# Designing a minibinder for a peptide ABC transporter ATP-binding protein

The target is a bacterial peptide ABC transporter ATP-binding protein.

Target sequence: MTNAIQIRDLVKTFGGGRSLFGRKANEVQAVRGISLDLKRGETLGIVGESGSGKSTLARMLVGLEHPTSGTMLIDNKPWADLAASGSRAFGRTIQYVFQDPVASLNPRKTIGDILDVPLRLLCSYDSTKRALRKRELIDAVQMPLDTLERYPHEFSGGQAQRIAIARALAAEASILVLDEPVSALDVSVQAQMLLLLQQLRDDLALSYIFISHDLAVVESISDRVAVMYLGEVVETGPAAKLFANPQHDYTRSLIASAPRLSATDSAA

Starting binder sequence: DDDDDDDDDDEDEEELEEAAEELQDKFFDYLDGEVDVDELKEAFDAFKEASGKSSGSYDSSKDQGVQANYFLIQDIIN

Every structure and effect described here is predicted; none comes from measurement.

## 1. F28L, G65S, L72E

What do F28L, G65S and L72E do to the starting binder, the first template?

The predicted effect is strongly negative, and the variant has no reliable placement. Binder Phe28 had rested on target Asn106 and Pro107, Gly65 had grazed Ala103 and Ser104, and Leu72 had covered Val117, Pro118, Leu121 and Leu122. Charge on that hydrophobic patch is one plausible cause.

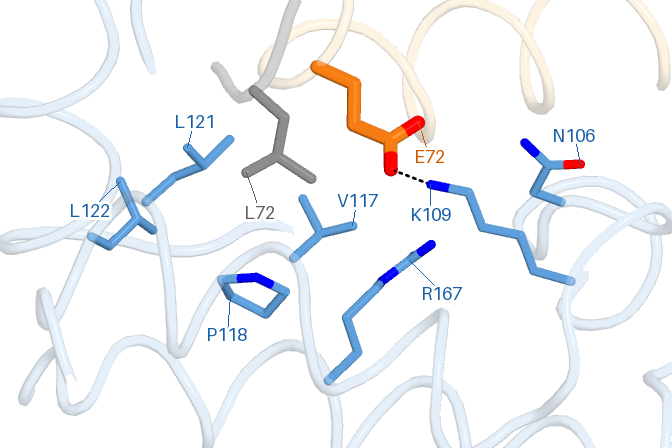
L72E near target Val117, Pro118, Leu121 and Leu122, with the old side chain gray, the new orange and target residues blue. These views use one predicted model apiece and draw its polar contacts as dashes; the text goes by what most predictions agree on, which may be fewer bonds.

## 2. D75V

How does D75V compare with the template?

It is superior by the score and becomes the template. Binder Asp75 made a salt bridge with target Arg88 and a backbone hydrogen bond to Ser87. Valine instead lies against both residues, suggesting that nonpolar packing is worth more here.

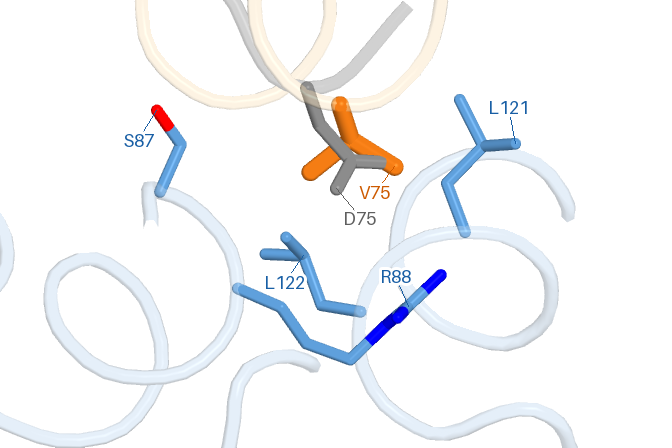
D75V beside target Ser87 and Arg88.

## 3. L72K

What follows from L72K alone?

This variant is far inferior by the score and cannot be placed with confidence. Binder Leu72 matched the hydrophobic patch around target Leu121, where burying a charged lysine would probably be costly.

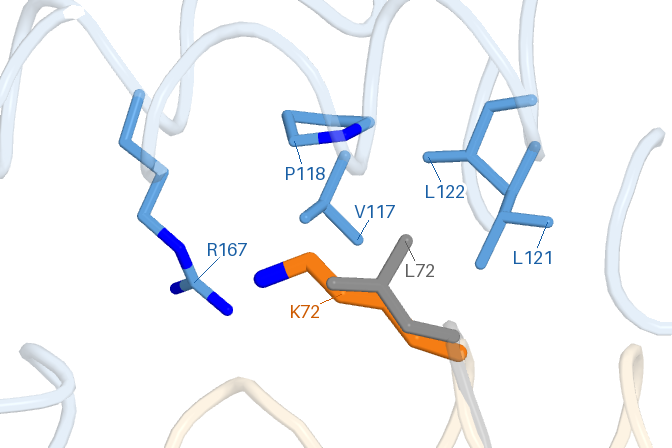
L72K, overlaid on the template's pose, near target Val117, Pro118, Leu121 and Leu122.

## 4. F27L, L31K

How do F27L and L31K fare in the first helix?

Their predicted effect is strongly negative, leaving the binding mode uncertain. Binder Leu31 sat against target Val117, which Phe27 only brushed. Charging the firmer hydrophobic contact seems the likelier problem, though neither mutation is isolated.

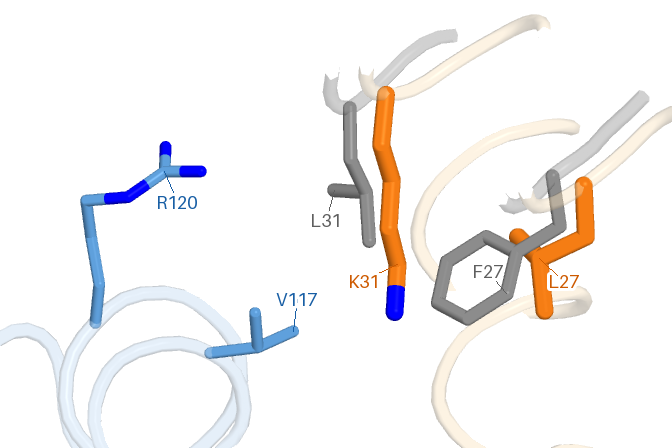
L31K and F27L near target Val117 and Arg120.

## 5. F28L, Q64M, Y70F

What happens when F28L, Q64M and Y70F are combined?

By the score, the result is far inferior, and no dependable pose emerges. Binder Phe28 contacted target Asn106, Tyr70 contacted Leu64, and Gln64 hydrogen-bonded to the target backbone at Gln99 and Asp100. Methionine's side chain cannot replace those bonds, which may contribute.

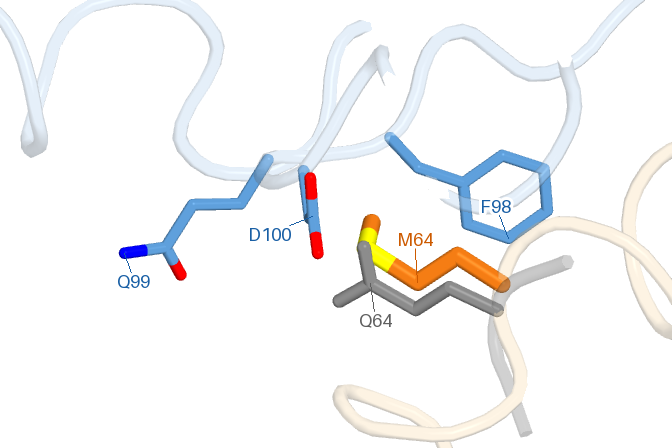
Q64M, overlaid on the template's pose, beside target Phe98, Gln99 and Asp100.

## 6. Q64Y, L72D, Q74K

Do Q64Y, L72D and Q74K help or hurt?

The predicted effect is negative. Binder Tyr64 packs against target Phe98 through Asp100 without glutamine's hydrogen bonds, Asp72 loses target Leu122, and Lys74 touches target Ser87 without bonding to it. Contacts also shift elsewhere, so blame cannot be assigned to one mutation.

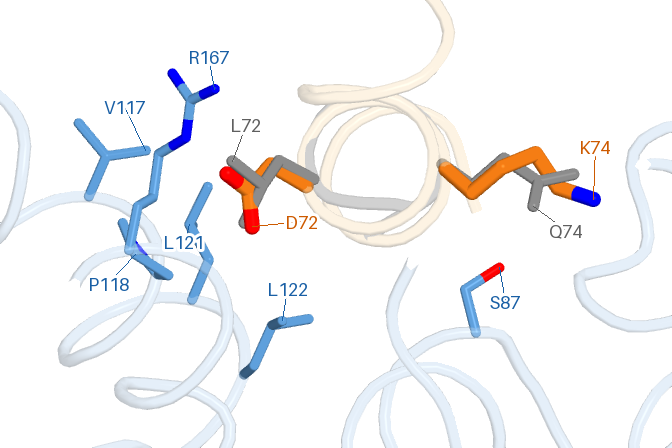
L72D and Q74K with target Ser87, Val117, Leu121 and Leu122.

## 7. A68Y

What does A68Y do?

It is inferior by the score. Binder Ala68 touched target Phe98 and hydrogen-bonded through its backbone to Arg167. Tyrosine packs against both and Ser104, but that bond disappears, as does binder Leu72's contact with target Val117. The ring probably crowds the site.

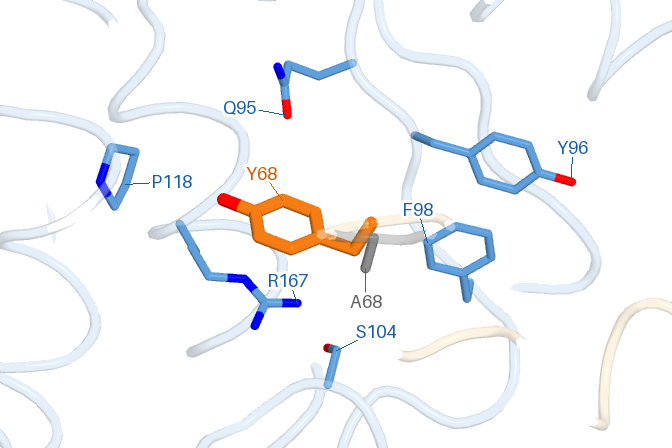
A68Y among target Phe98, Ser104 and Arg167.

## 8. D59I, F71Y

What comes of pairing D59I with F71Y?

The predicted effect is positive, and both mutations join the template. Binder Tyr71 keeps the ring's contacts with target Val62, Ser87, Phe90 and Gly91, reaches Gln95, and hydrogen-bonds to the backbones of Val62 and Ile94. Binder Ile59 merely skims target Ser55 and Arg59. The added hydroxyl is thus the likelier explanation, though it is not tested separately.

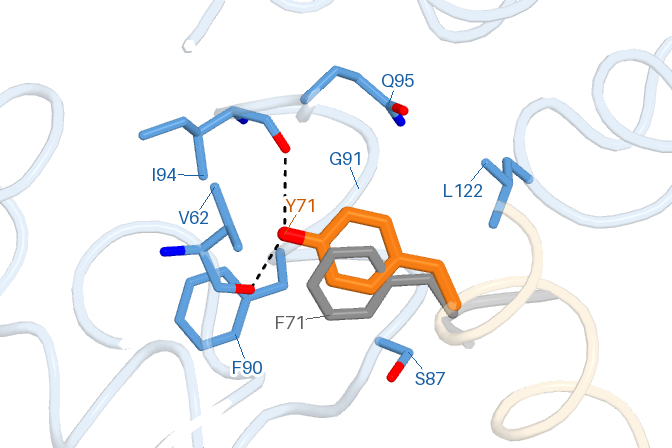
F71Y among target Val62, Phe90, Ile94 and Gln95.

## 9. S55L

How does the loop mutation S55L fare?

It is far inferior by the score, with no trustworthy placement. Binder Ser55 only grazed target Phe14 and Val28, so its contacts do not explain so large a change.

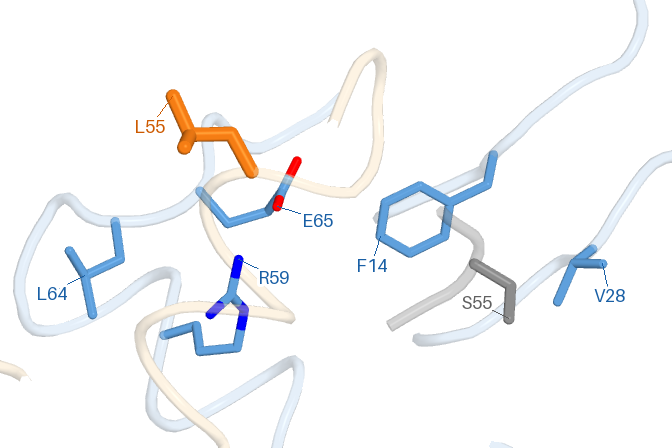
S55L, overlaid on the template's pose, near target Phe14 and Val28.

## 10. L31V, D32P, V75L

What is the result of L31V, D32P and V75L?

A strongly negative effect is predicted. Binder position 31 loses target Val117, and position 32 loses its salt bridges to target Arg108 and Lys109; proline may also distort the helix. Binder Leu75 reaches target Leu122 and binder Phe28 gains contacts, apparently without compensating.

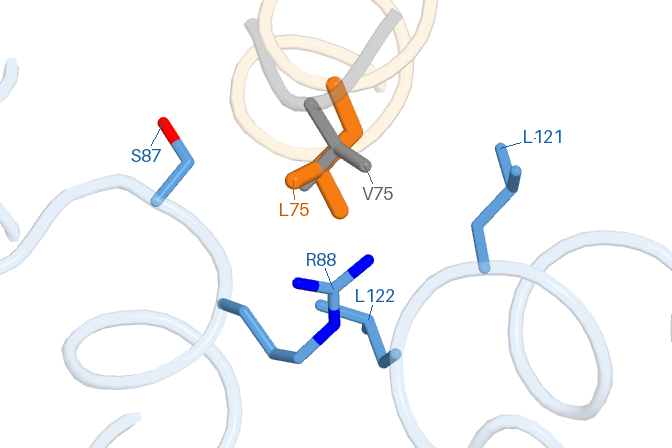
V75L beside target Ser87, Arg88, Leu121 and Leu122.

## 11. G65A

What does adding a methyl group through G65A do?

The variant is inferior by the score. Binder Ala65 presses on target Ala103 and Ser104, which glycine hardly met. Meanwhile, binder Ser61 loses its hydrogen bond to target Asp100, and binder Gln64 loses its bonds to the target backbone. Even a methyl seems to wedge the helix away.

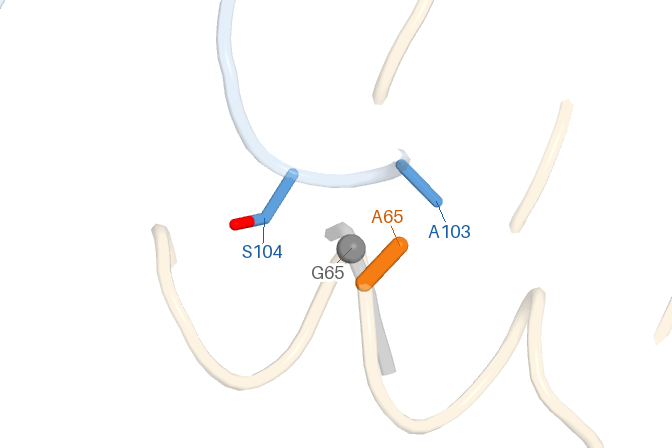
G65A beside target Ala103 and Ser104.

## 12. S54N, Q74Y

Where do S54N and Q74Y leave the design?

Together, their predicted effect is negative. Binder position 54 gives up a faint contact with target Phe14, while Tyr74 meets target Ser87 more fully than glutamine did. These small changes offer no clear explanation.

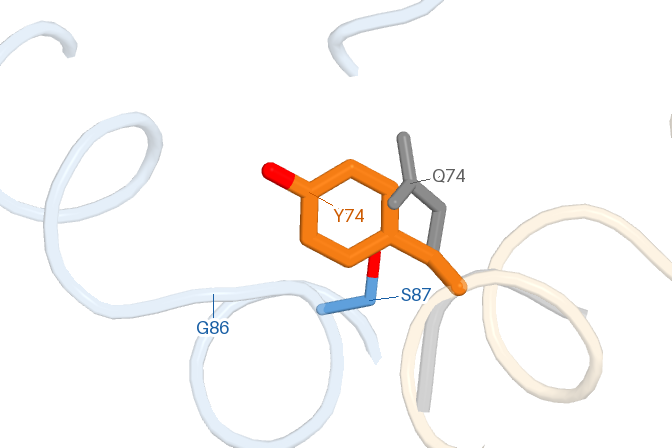
Q74Y near target Gly86 and Ser87.

## 13. D5E, D63E, Y70M

How does a variant carrying D5E, D63E and Y70M compare?

It is superior by the score, and all three mutations enter the template. Neither new glutamate contacts the target steadily. Binder Met70 rests on target Leu64 as tyrosine did. Binder Gln74 gains a hydrogen bond to target Ser87, while binder Gln67 loses one to target Arg59. The source of the gain is unclear.

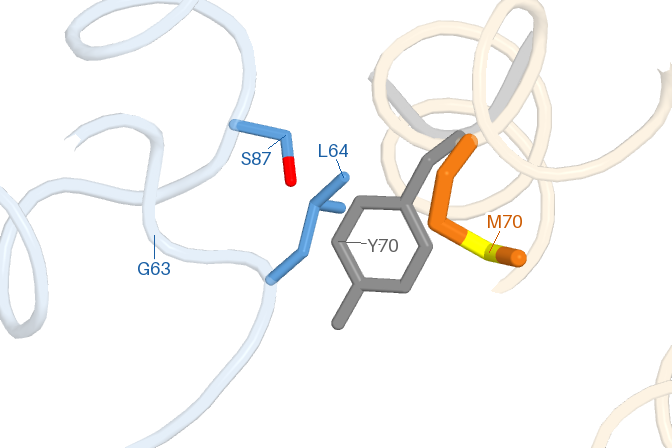
Y70M near target Gly63, Leu64 and Ser87.

## 14. G65L, Q74H

What do G65L and Q74H bring?

Their predicted effect is strongly negative. Binder His74 retains the hydrogen bond to target Ser87. Binder Leu65 presses on target Ala103 and Ser104, and the same hydrogen bonds vanish as with G65A, again suggesting crowding.

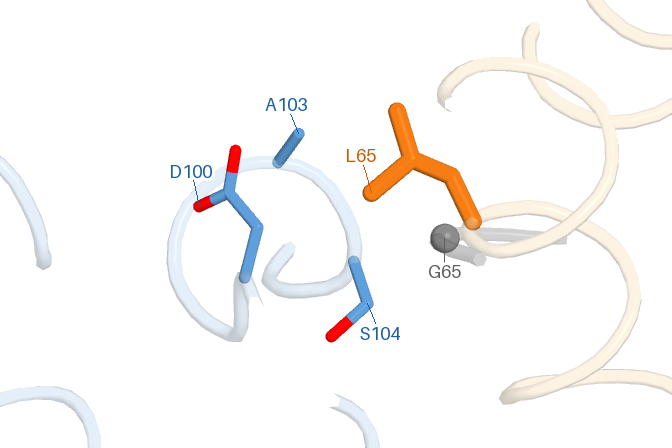
G65L beside target Asp100, Ala103 and Ser104.

## 15. E11R, S55L, Q74R

How does the template respond to E11R, S55L and Q74R?

The variant is far inferior by the score and lacks a reliable pose. Binder Glu11 had no lasting contact, Ser55 brushed target Phe14 and Val28, and Gln74 bonded to target Ser87. S55L alone behaved similarly, so it may be enough to explain this.

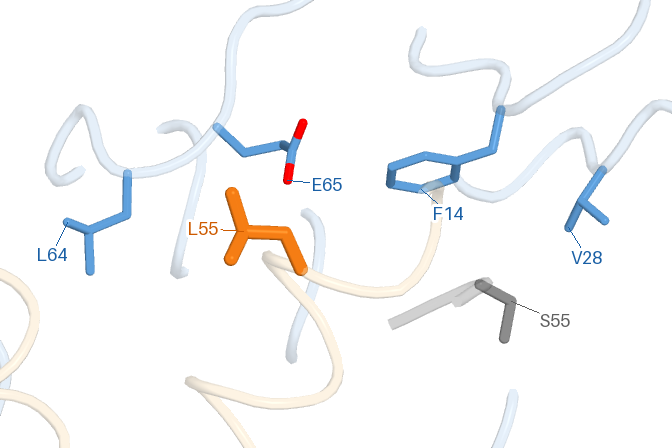
S55L, overlaid on the template's pose, with target Phe14, Val28, Leu64 and Glu65.

## 16. F28L, A68H, Y71F

What happens with F28L, A68H and Y71F?

The predicted effect is strongly negative. Binder Leu28 still touches target Asn106, but His68 lacks the backbone bond to target Arg167, and Phe71 lacks tyrosine's bonds to target Val62 and Ile94. Binder Gln64 and Asn69 also lose hydrogen bonds. Extra bulk and the missing hydroxyl may both matter.

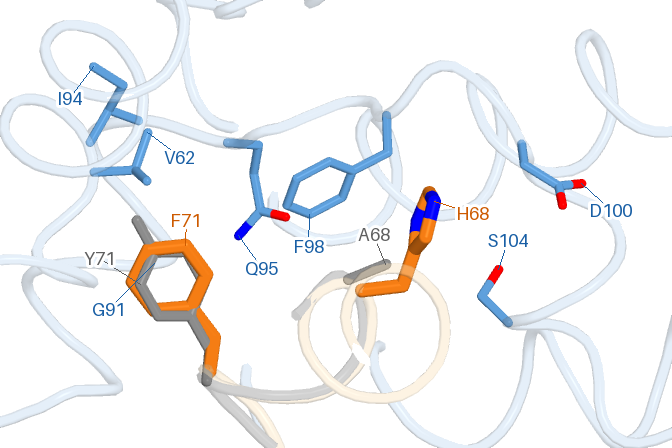
Y71F and A68H among target Val62, Ile94, Phe98 and Ser104.

## 17. D2Y, A68W, Q74T

How do D2Y, A68W and Q74T fare?

By the score, this variant is far inferior. Binder position 2 still has no steady contact, and Thr74 preserves the bond to target Ser87. Binder Trp68 spreads onto target Val97, Ser104 and Ala164 but loses the backbone bond to Arg167. As with A68Y, excess bulk is the probable cause.

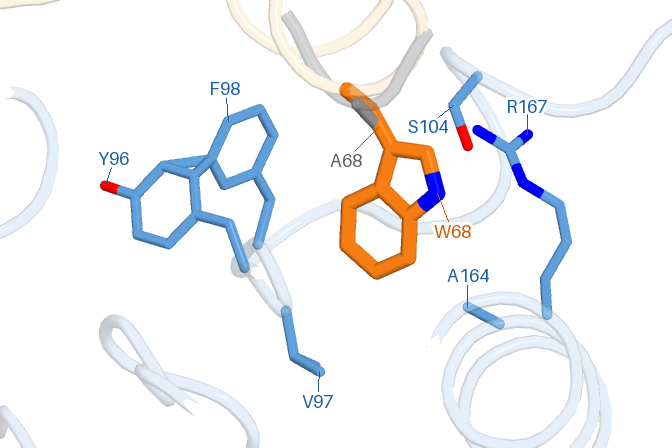
A68W among target Val97, Phe98, Ser104, Ala164 and Arg167.

## What this target wants from a binder

The best design is variant 13, far superior to the start by the score. It carries D5E, D59I, D63E, Y70M, F71Y and D75V, and its interface is predicted with confidence.

Final binder sequence: DDDDEDDDDDEDEEELEEAAEELQDKFFDYLDGEVDVDELKEAFDAFKEASGKSSGSYISSKEQGVQANMYLIQVIIN

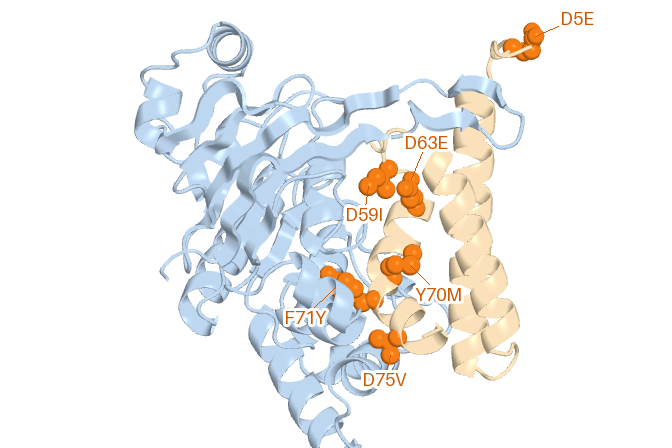
The final complex, with the target pale blue, the binder pale orange and side chains that differ from the start as orange spheres.

The binder's third helix carries most of the modelled interface. There the predictions favor hydrophobic Leu72 on the patch around target Leu121, Val75 against target Ser87 and Arg88, and Tyr71, which combines ring packing with hydrogen bonds to the target backbone. They also favor tiny Gly65 and Ala68, which appear to let the helix approach closely, and polar Gln64 to bond with the target backbone. In the first helix, the favored design keeps Phe28 on target Asn106, hydrophobic Leu31 on target Val117, and acidic Asp29 and Asp32 by target Arg108 and Lys109.

The predictions disfavor charge at binder position 72, bulk at 65 or 68, and leucine at 55. Lysine at 31 and proline at 32 are also suspect, though seen only in combinations. Extra packing is not favored where it displaces the hydrogen bonds around binder positions 64 to 68.